A tryptophan, with its broad, flat ring, sits on a strand of our target, a PqqD family protein from Chloroflexota. A nanobody is modelled against this strand and the nearby helices. Every structure and every effect on binding here is computed, not measured.

Target: MNNYPIIHPGLTWRLLDGEAVIVSPVTGEIRVLNQVGAEIWQMVANDFTFAQIVSAITKQYGLSAKEAESDLSNFLVDLEDRGLISWQK

Starting nanobody: EVQLQESGGGLVQAGGSLRLSCAASGSIASAITAGWYRQAPGKQREVVAVITSLGITMYVDSVKGRFTISRDNAKNTVYLQMNSLKPEDTAVYYCNVKRGYYPPYDEWGKGTLVTVSS

The predicted pose of the binder on its target:
């Protein structure tokens, strides 16, 4: 239904040793995502859809599609609650 | 500001191979990601493959095992090796480069047409 998550414009981020460091220019807040979160973040930044990210996680970590969907949904809700992503409709 | 120029598209029979190149007018070493997207007639543009500054590659499932993205920072060029091509791969292929720190930018090439005949 909703197509895919998108990173809020204005955030800056970079990779440091496989982790993502994210800075809000408005608040100055710094967030660090571990390797798994950084991989998901990069897929979001490059316009992968929710379904495509689920497929990648399923294959990479040997999860069922159901587990991957649940884990990804929870992670993205947390990112949305923190103002780091929104959803493209 | 970086300008991107794709090359290597064309007409190929199913099962064939093509190698796309994306030449950048300046350094891409600082780019967070470089990638290839495609747009088939009547469809939205979709991601195909991405390579990060650390060399990590990501692919959509429909091309995994058949396509390989690479980059050569010394030549400021991104490549897409496309093997085992299918008619479903017919699209205009676009190169993209993203920089994830200030100033952020998102640069796109003009596209190169790939047509895969049955």
């Amino acid at each position: 239904m909703n197509n895919y998550p998108i990173i809020h414009p204005g955030l800056t981020w970079r990779l440091l040793d496989g982790e993502a460091v994210i800075v809000s220019p408005v608040t100055g807040e710094i967030r660090v995502l571990n390797q798994v979160g950084a991989e998901i973040w990069q897929m979001v930044a490059n316009d992968f859809t929710f379904a495509q990210i689920v497929s990648a996680i399923t294959k990479q970590y040997g999860l069922s599609a159901k587990e991957a969907e649940s884990d990804l949904s929870n992670f993205l809700v947390d990112l949305e609650d923190r103002g780091l992503i929104s959803w493209q409709k | 500001e970086v300008q991107l120029q794709e090359s290597g598209g064309g007409l190929v029979q199913a099962g064939g191979s093509l190698r796309l190149s994306c030449a950048a007018s300046g350094s891409i070493a600082s780019a967070i990601t470089a990638g290839w997207y495609r747009q088939a007639p009547g469809k939205q543009r979709e991601v195909v493959a991405v390579i990060t500054s650390l060399g990590i590659t990501m692919y959509v499932d429909s091309v995994k095992g058949r396509f390989t993205i690479s980059r050569d920072n010394a030549k400021n060029t991104v490549y897409l090796q496309m093997n085992s091509l299918k008619p479903e791969d017919t699209a205009v292929y676009y190169c993209n480069v993203k920089r994830g720190y200030y100033p952020p930018y998102d640069e796109w090439g003009k596209g190169t047409l790939v047509t895969v005949s049955s």

Numbering runs sequentially along each chain, rather than by an antibody scheme. Substitutions are always in the nanobody, and the residues they touch are the target's. Each variant is built on the best design so far and compared with it.

## Positions 32 and 100

In CDR1, I32 rests on the target's tryptophan, W13; in CDR3, G100 has no steady partner. Do I32L and G100T weaken or strengthen predicted binding?

They weaken it, leaving no reliable pose. Leucine branches differently from isoleucine and may fit the ring less well.

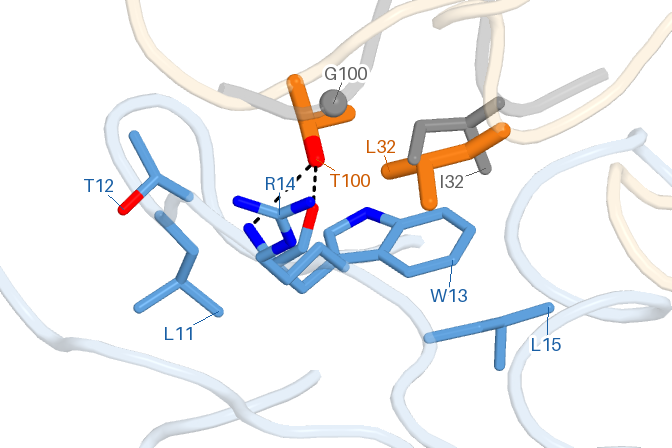
I32L and G100T near W13 and R14, with old side chains gray, new ones orange and target residues blue. Each close-up shows one of several predicted models, with close polar atoms joined by dashes; only those that persist from model to model count as bonds in the text.

## Three rings and an amide

Besides I32 on W13, CDR3's K98 lies against the target's N46, while Y101 grazes W13 and R14. Which way does predicted binding move with I32F, K98H, G100N and Y101H?

Downward, and the pose becomes uncertain. Rigid rings may fit poorly at 32 and 98.

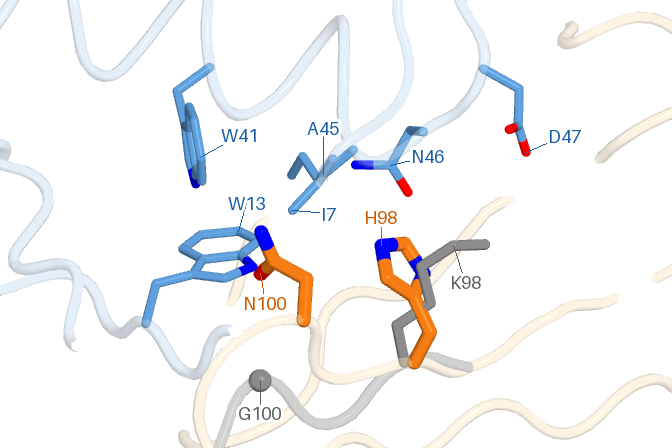
K98H and G100N near W13 and N46, overlaid on the earlier pose.

## Alanine and two bases

I32A, K98R and Y101K alter the same contacts with W13, N46 and R14. Is this a stronger predicted binder or a weaker one?

A weaker one, with no dependable placement. Alanine may cover too little of W13, and R14 could repel added positive charge.

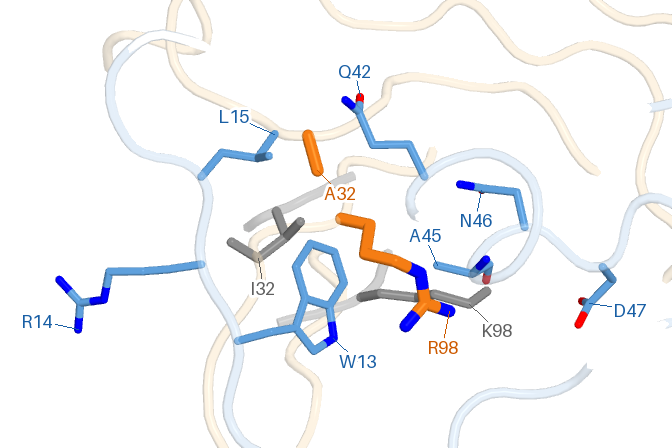
K98R and I32A near W13 and N46.

## Positions 32 and 98

I32L and K98Y replace the side chains on W13 and N46. Is the target predicted to be held more firmly?

No, less firmly, and the pose is unresolved. Tyrosine may crowd a space that suits flexible lysine, though leucine could also be responsible.

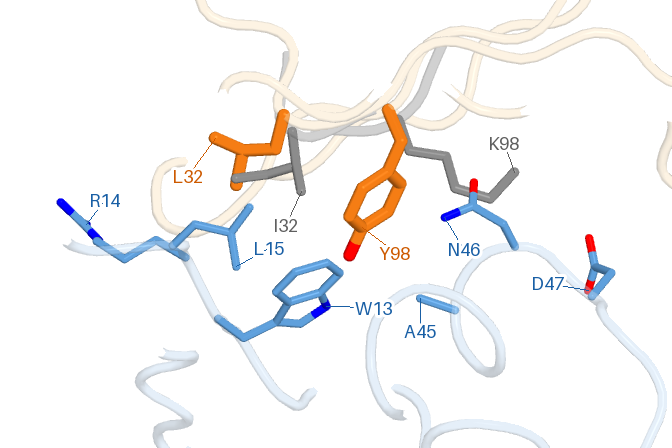
K98Y and I32L near W13 and N46, overlaid on the earlier pose.

## Around the target's asparagine

T33 hydrogen-bonds to N46, K98 lies against it, and CDR2's L54 brushes G18. Do T33N, L54V and K98G improve predicted binding?

No, they worsen it, and no clear pose emerges. Glycine removes lysine's whole side chain, a plausible cost.

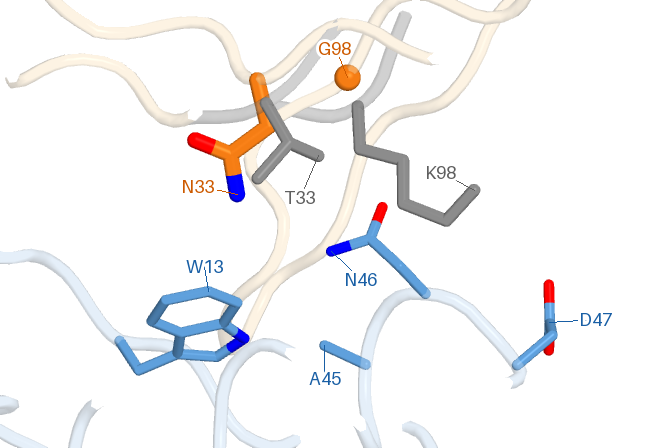
T33N and K98G near N46, overlaid on the earlier pose.

## The CDR3 tyrosines

G55 and G100 lack steady partners, Y101 grazes W13 and R14, and Y102 grazes T12. Do G55K, G100E, Y101G and Y102A weaken or strengthen the modelled association?

They strengthen it, and all four are kept. E100 forms a salt bridge with R14, while K55, G101 and A102 touch little or nothing. The binder's T52 now meets Q42, and K98 hydrogen-bonds to A45's backbone. The charge pair probably helps, though shedding two bulky rings may too.

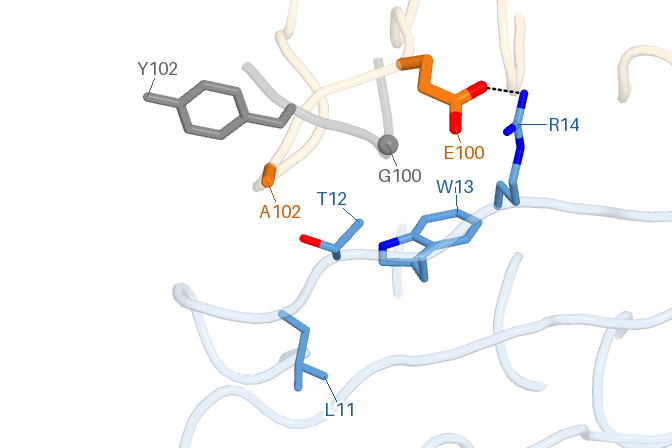
Y102A and G100E near T12 and R14.

## Across three loops

The binder's I32 touches W13, T33 bonds to N46, T52 meets Q42, and E100 pairs with R14. Where does predicted binding go with I32H, T33L, T52V and E100D?

Sharply downward, with no trustworthy pose. Leucine cannot replace threonine's hydrogen bond, and the shorter aspartate may struggle to reach R14.

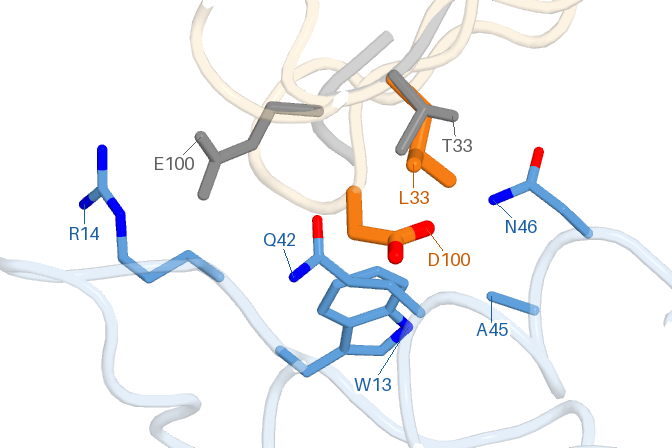
E100D and T33L near R14 and N46, overlaid on the earlier pose.

## Positions 50 and 103

CDR2's V50 nestles against N46 and F48, while P103 skims P9 and L11. Do V50H and P103L make a stronger or weaker predicted binder?

A much weaker one, without a settled pose. Histidine may be too large for valine's niche, and losing proline may loosen CDR3.

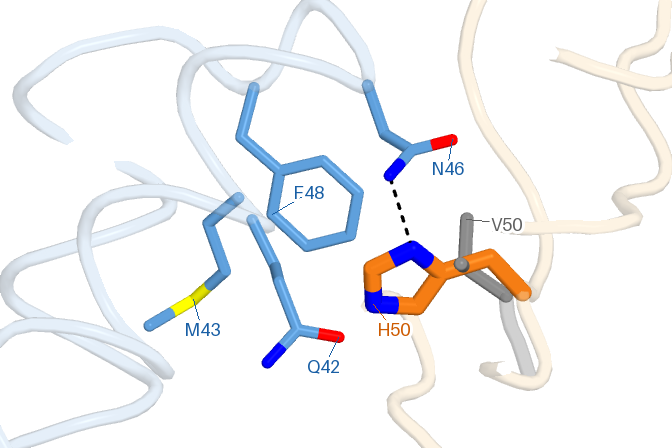
V50H near N46 and F48.

## Positions 56 and 104

I56 only brushes E39, and P104 rests on W13. Do I56A and P104L leave the target more firmly bound in the model?

Yes, and both carry forward. L104 still contacts W13, A56 has no steady partner, and K98 loses its bond to A45. The contacts don't explain the gain, though leucine may adapt better to the ring.

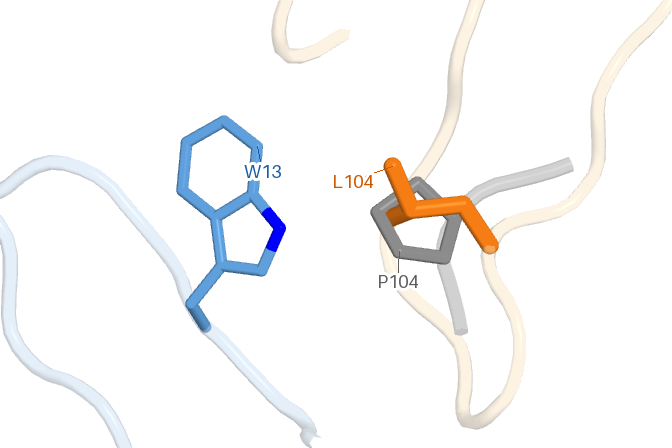
P104L beside W13.

## Two arginines

K98 lies against N46, and D106 has no steady contact. Do K98R and D106R improve predicted binding?

No, they make it far worse. Yet R98 touches A45 and hydrogen-bonds to its backbone, and R106 forms a salt bridge with the target's D47. These attractive contacts don't account for the drop, although the contact between position 98 and N46 is gone.

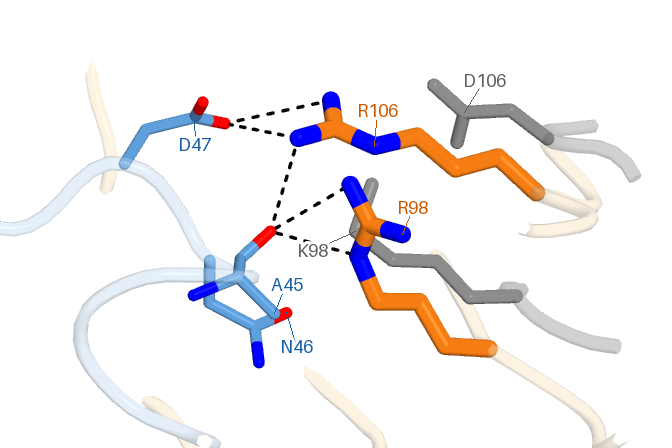
K98R and D106R near A45, N46 and D47.

## CDR2 and CDR3 together

V50 sits against N46 and F48; the binder's Y59, G101 and P103 skim F48, T12 and P9, respectively. Do V50A, Y59R, G101M and P103L weaken or strengthen predicted binding?

They weaken it greatly, and the pose is in doubt. Alanine may leave a gap at 50, among several possible causes.

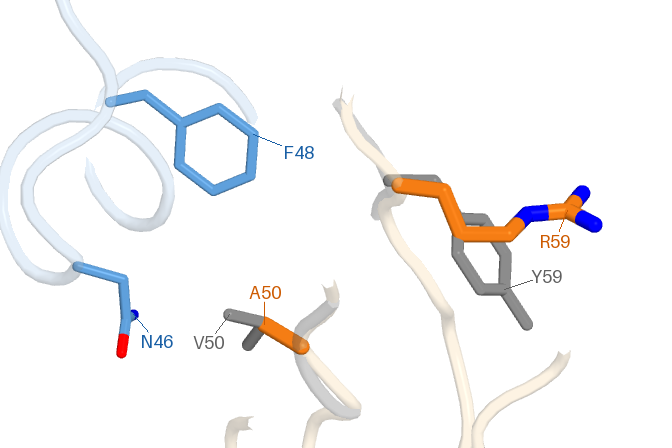
V50A and Y59R near N46 and F48, overlaid on the earlier pose.

## Moving an acid

E100 lies against R14, and A102 grazes T12. Which way do E100G and A102D move predicted binding?

Steeply down, with no convincing pose. Glycine gives up the R14 contact, and an acid at 102 apparently cannot compensate.

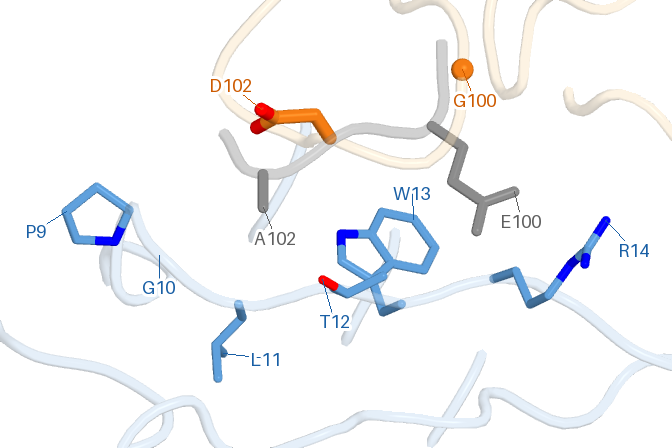
E100G and A102D near T12 and R14.

## Two light contacts

The binder's Y59 and N96 make only glancing contact with F48 and N46. Is the variant with Y59H and N96D a stronger or weaker predicted binder?

Far weaker, with an uncertain pose. Such faint contacts don't explain it; these residues may support the nanobody's own structure.

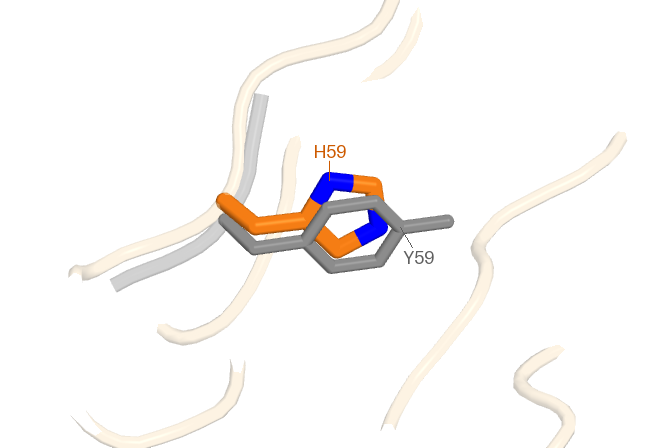
Y59H, with no target residue close enough to draw.

## Three basic side chains

T33 and K98 both engage N46, and P103 skims P9. With T33R, K98R and P103K, is the modelled grip firmer?

No, it is much looser, and no reliable pose remains. Two arginines near N46 may crowd and repel each other.

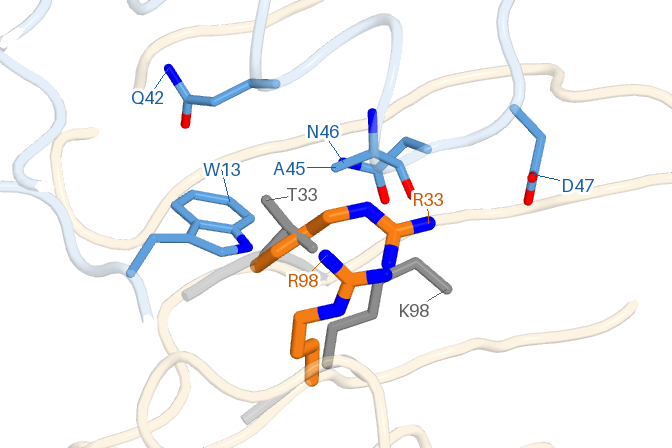
K98R and T33R near N46, overlaid on the earlier pose.

## Positions 100 and 102

E100 contacts R14, while A102 hardly reaches T12. Do E100Y and A102L improve predicted binding?

Yes, and both are kept. Y100 spreads across T12, W13 and R14, and L102 settles against T12. Covering more of the strand plausibly outweighs losing the negative charge.

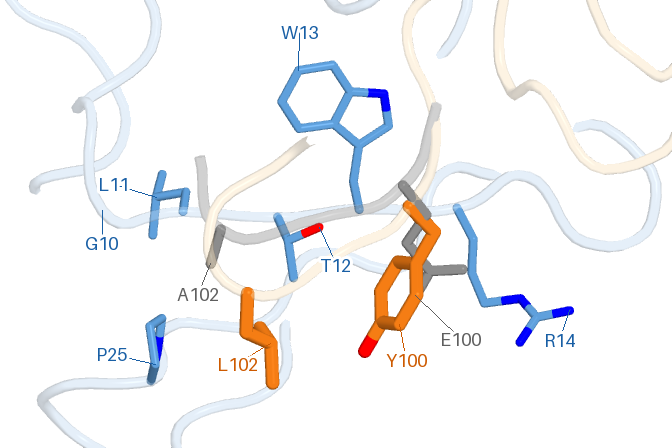
E100Y and A102L near T12, W13 and R14.

## Positions 101 and 104

G101's backbone now hydrogen-bonds to T12, and L104 rests on W13. Do G101F and L104P weaken or strengthen the computed association?

They weaken it severely, leaving the pose unclear. Earlier designs accommodated both a ring at 101 and proline at 104, so the remodelled loop may have come to need a more flexible backbone.

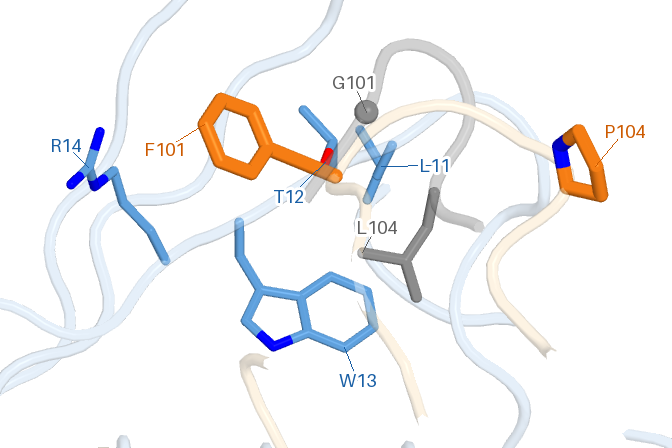
G101F and L104P near T12 and W13, overlaid on the earlier pose.

## An amide and two acids

T33 bonds to N46, L54 brushes L15, D17 and G18, and Y100 covers T12 through R14. Where do T33N, L54E and Y100E take predicted binding?

Upward, and all three stay. N33 hydrogen-bonds to both Q42 and N46. E54 lies against L15 and D17 and bonds to the backbone of D17 and G18, despite D17's like charge. E100 restores the R14 salt bridge, P103 gains contact with G10, and L104 with T12.

The added polar contacts probably help, though none is tested alone. T33N also appeared in a weaker predicted binder, so its companions evidently matter.

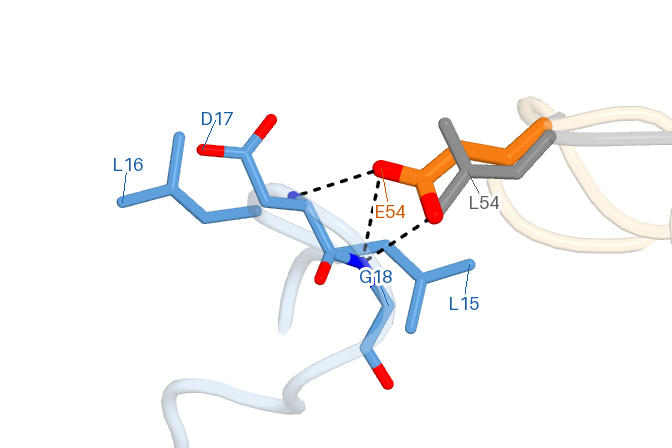
L54E near L15, D17 and G18.

## Positions 33 and 103

N33 bonds to Q42 and N46, and P103 rests on G10. Do N33M and P103L give a stronger or weaker predicted binder?

A far weaker one, lacking a dependable pose. Methionine cannot reproduce the amide's hydrogen bonds, and leucine sacrifices proline's rigidity.

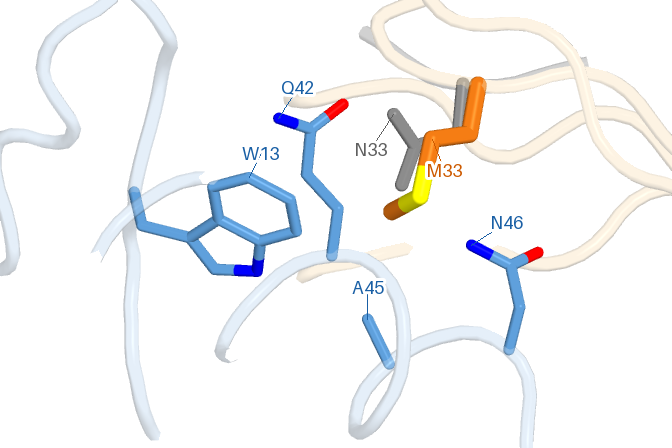
N33M near Q42 and N46.

## What the predictions favor

The best design overall carries T33N, L54E, G55K, I56A, G100E, Y101G, Y102L and P104L. It has a confidently modelled interface and is predicted to bind far better than the start.

Final nanobody: EVQLQESGGGLVQAGGSLRLSCAASGSIASAINAGWYRQAPGKQREVVAVITSEKATMYVDSVKGRFTISRDNAKNTVYLQMNSLKPEDTAVYYCNVKREGLPLYDEWGKGTLVTVSS

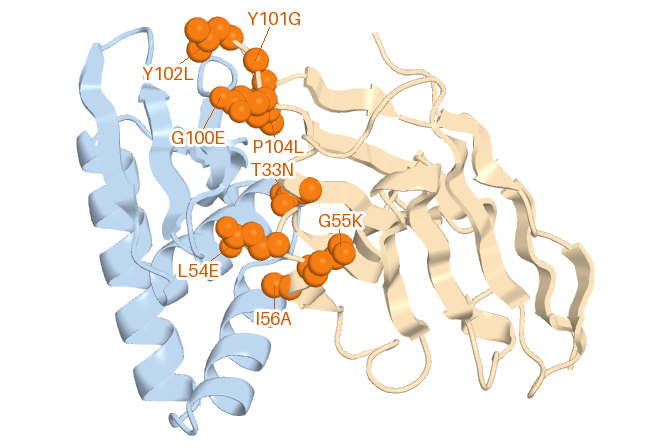
The final complex, with the target pale blue, the binder pale orange and side chains changed from the start as orange spheres.

Along the target's strand, the predictions favor aliphatic side chains on W13 (I32 and L104) and T12 (L102), with glutamate at 100 for R14; tyrosine also serves there. G101 and L104 add backbone hydrogen bonds to T12 and L11, while E54 reaches the backbone of the D17–G18 loop.

Around the target's N46, they favor a small hydrogen-bonding residue at 33, compact valine at 50 and lysine at 98. Contacts inherited from the start, and never varied, complete the interface: the binder's V47, M58 and V60 cover the target's F48, Y37 bonds to N46 and D47, and D61 pairs with K59.

The predictions discourage long or hydrophobic side chains at 33 and bulk at 101 in the remodelled loop. Every variant replacing the binder's I32, V50, Y59, K98 or P103 also fared worse, though always with other substitutions alongside. Even a new salt bridge is no guarantee of better predicted binding.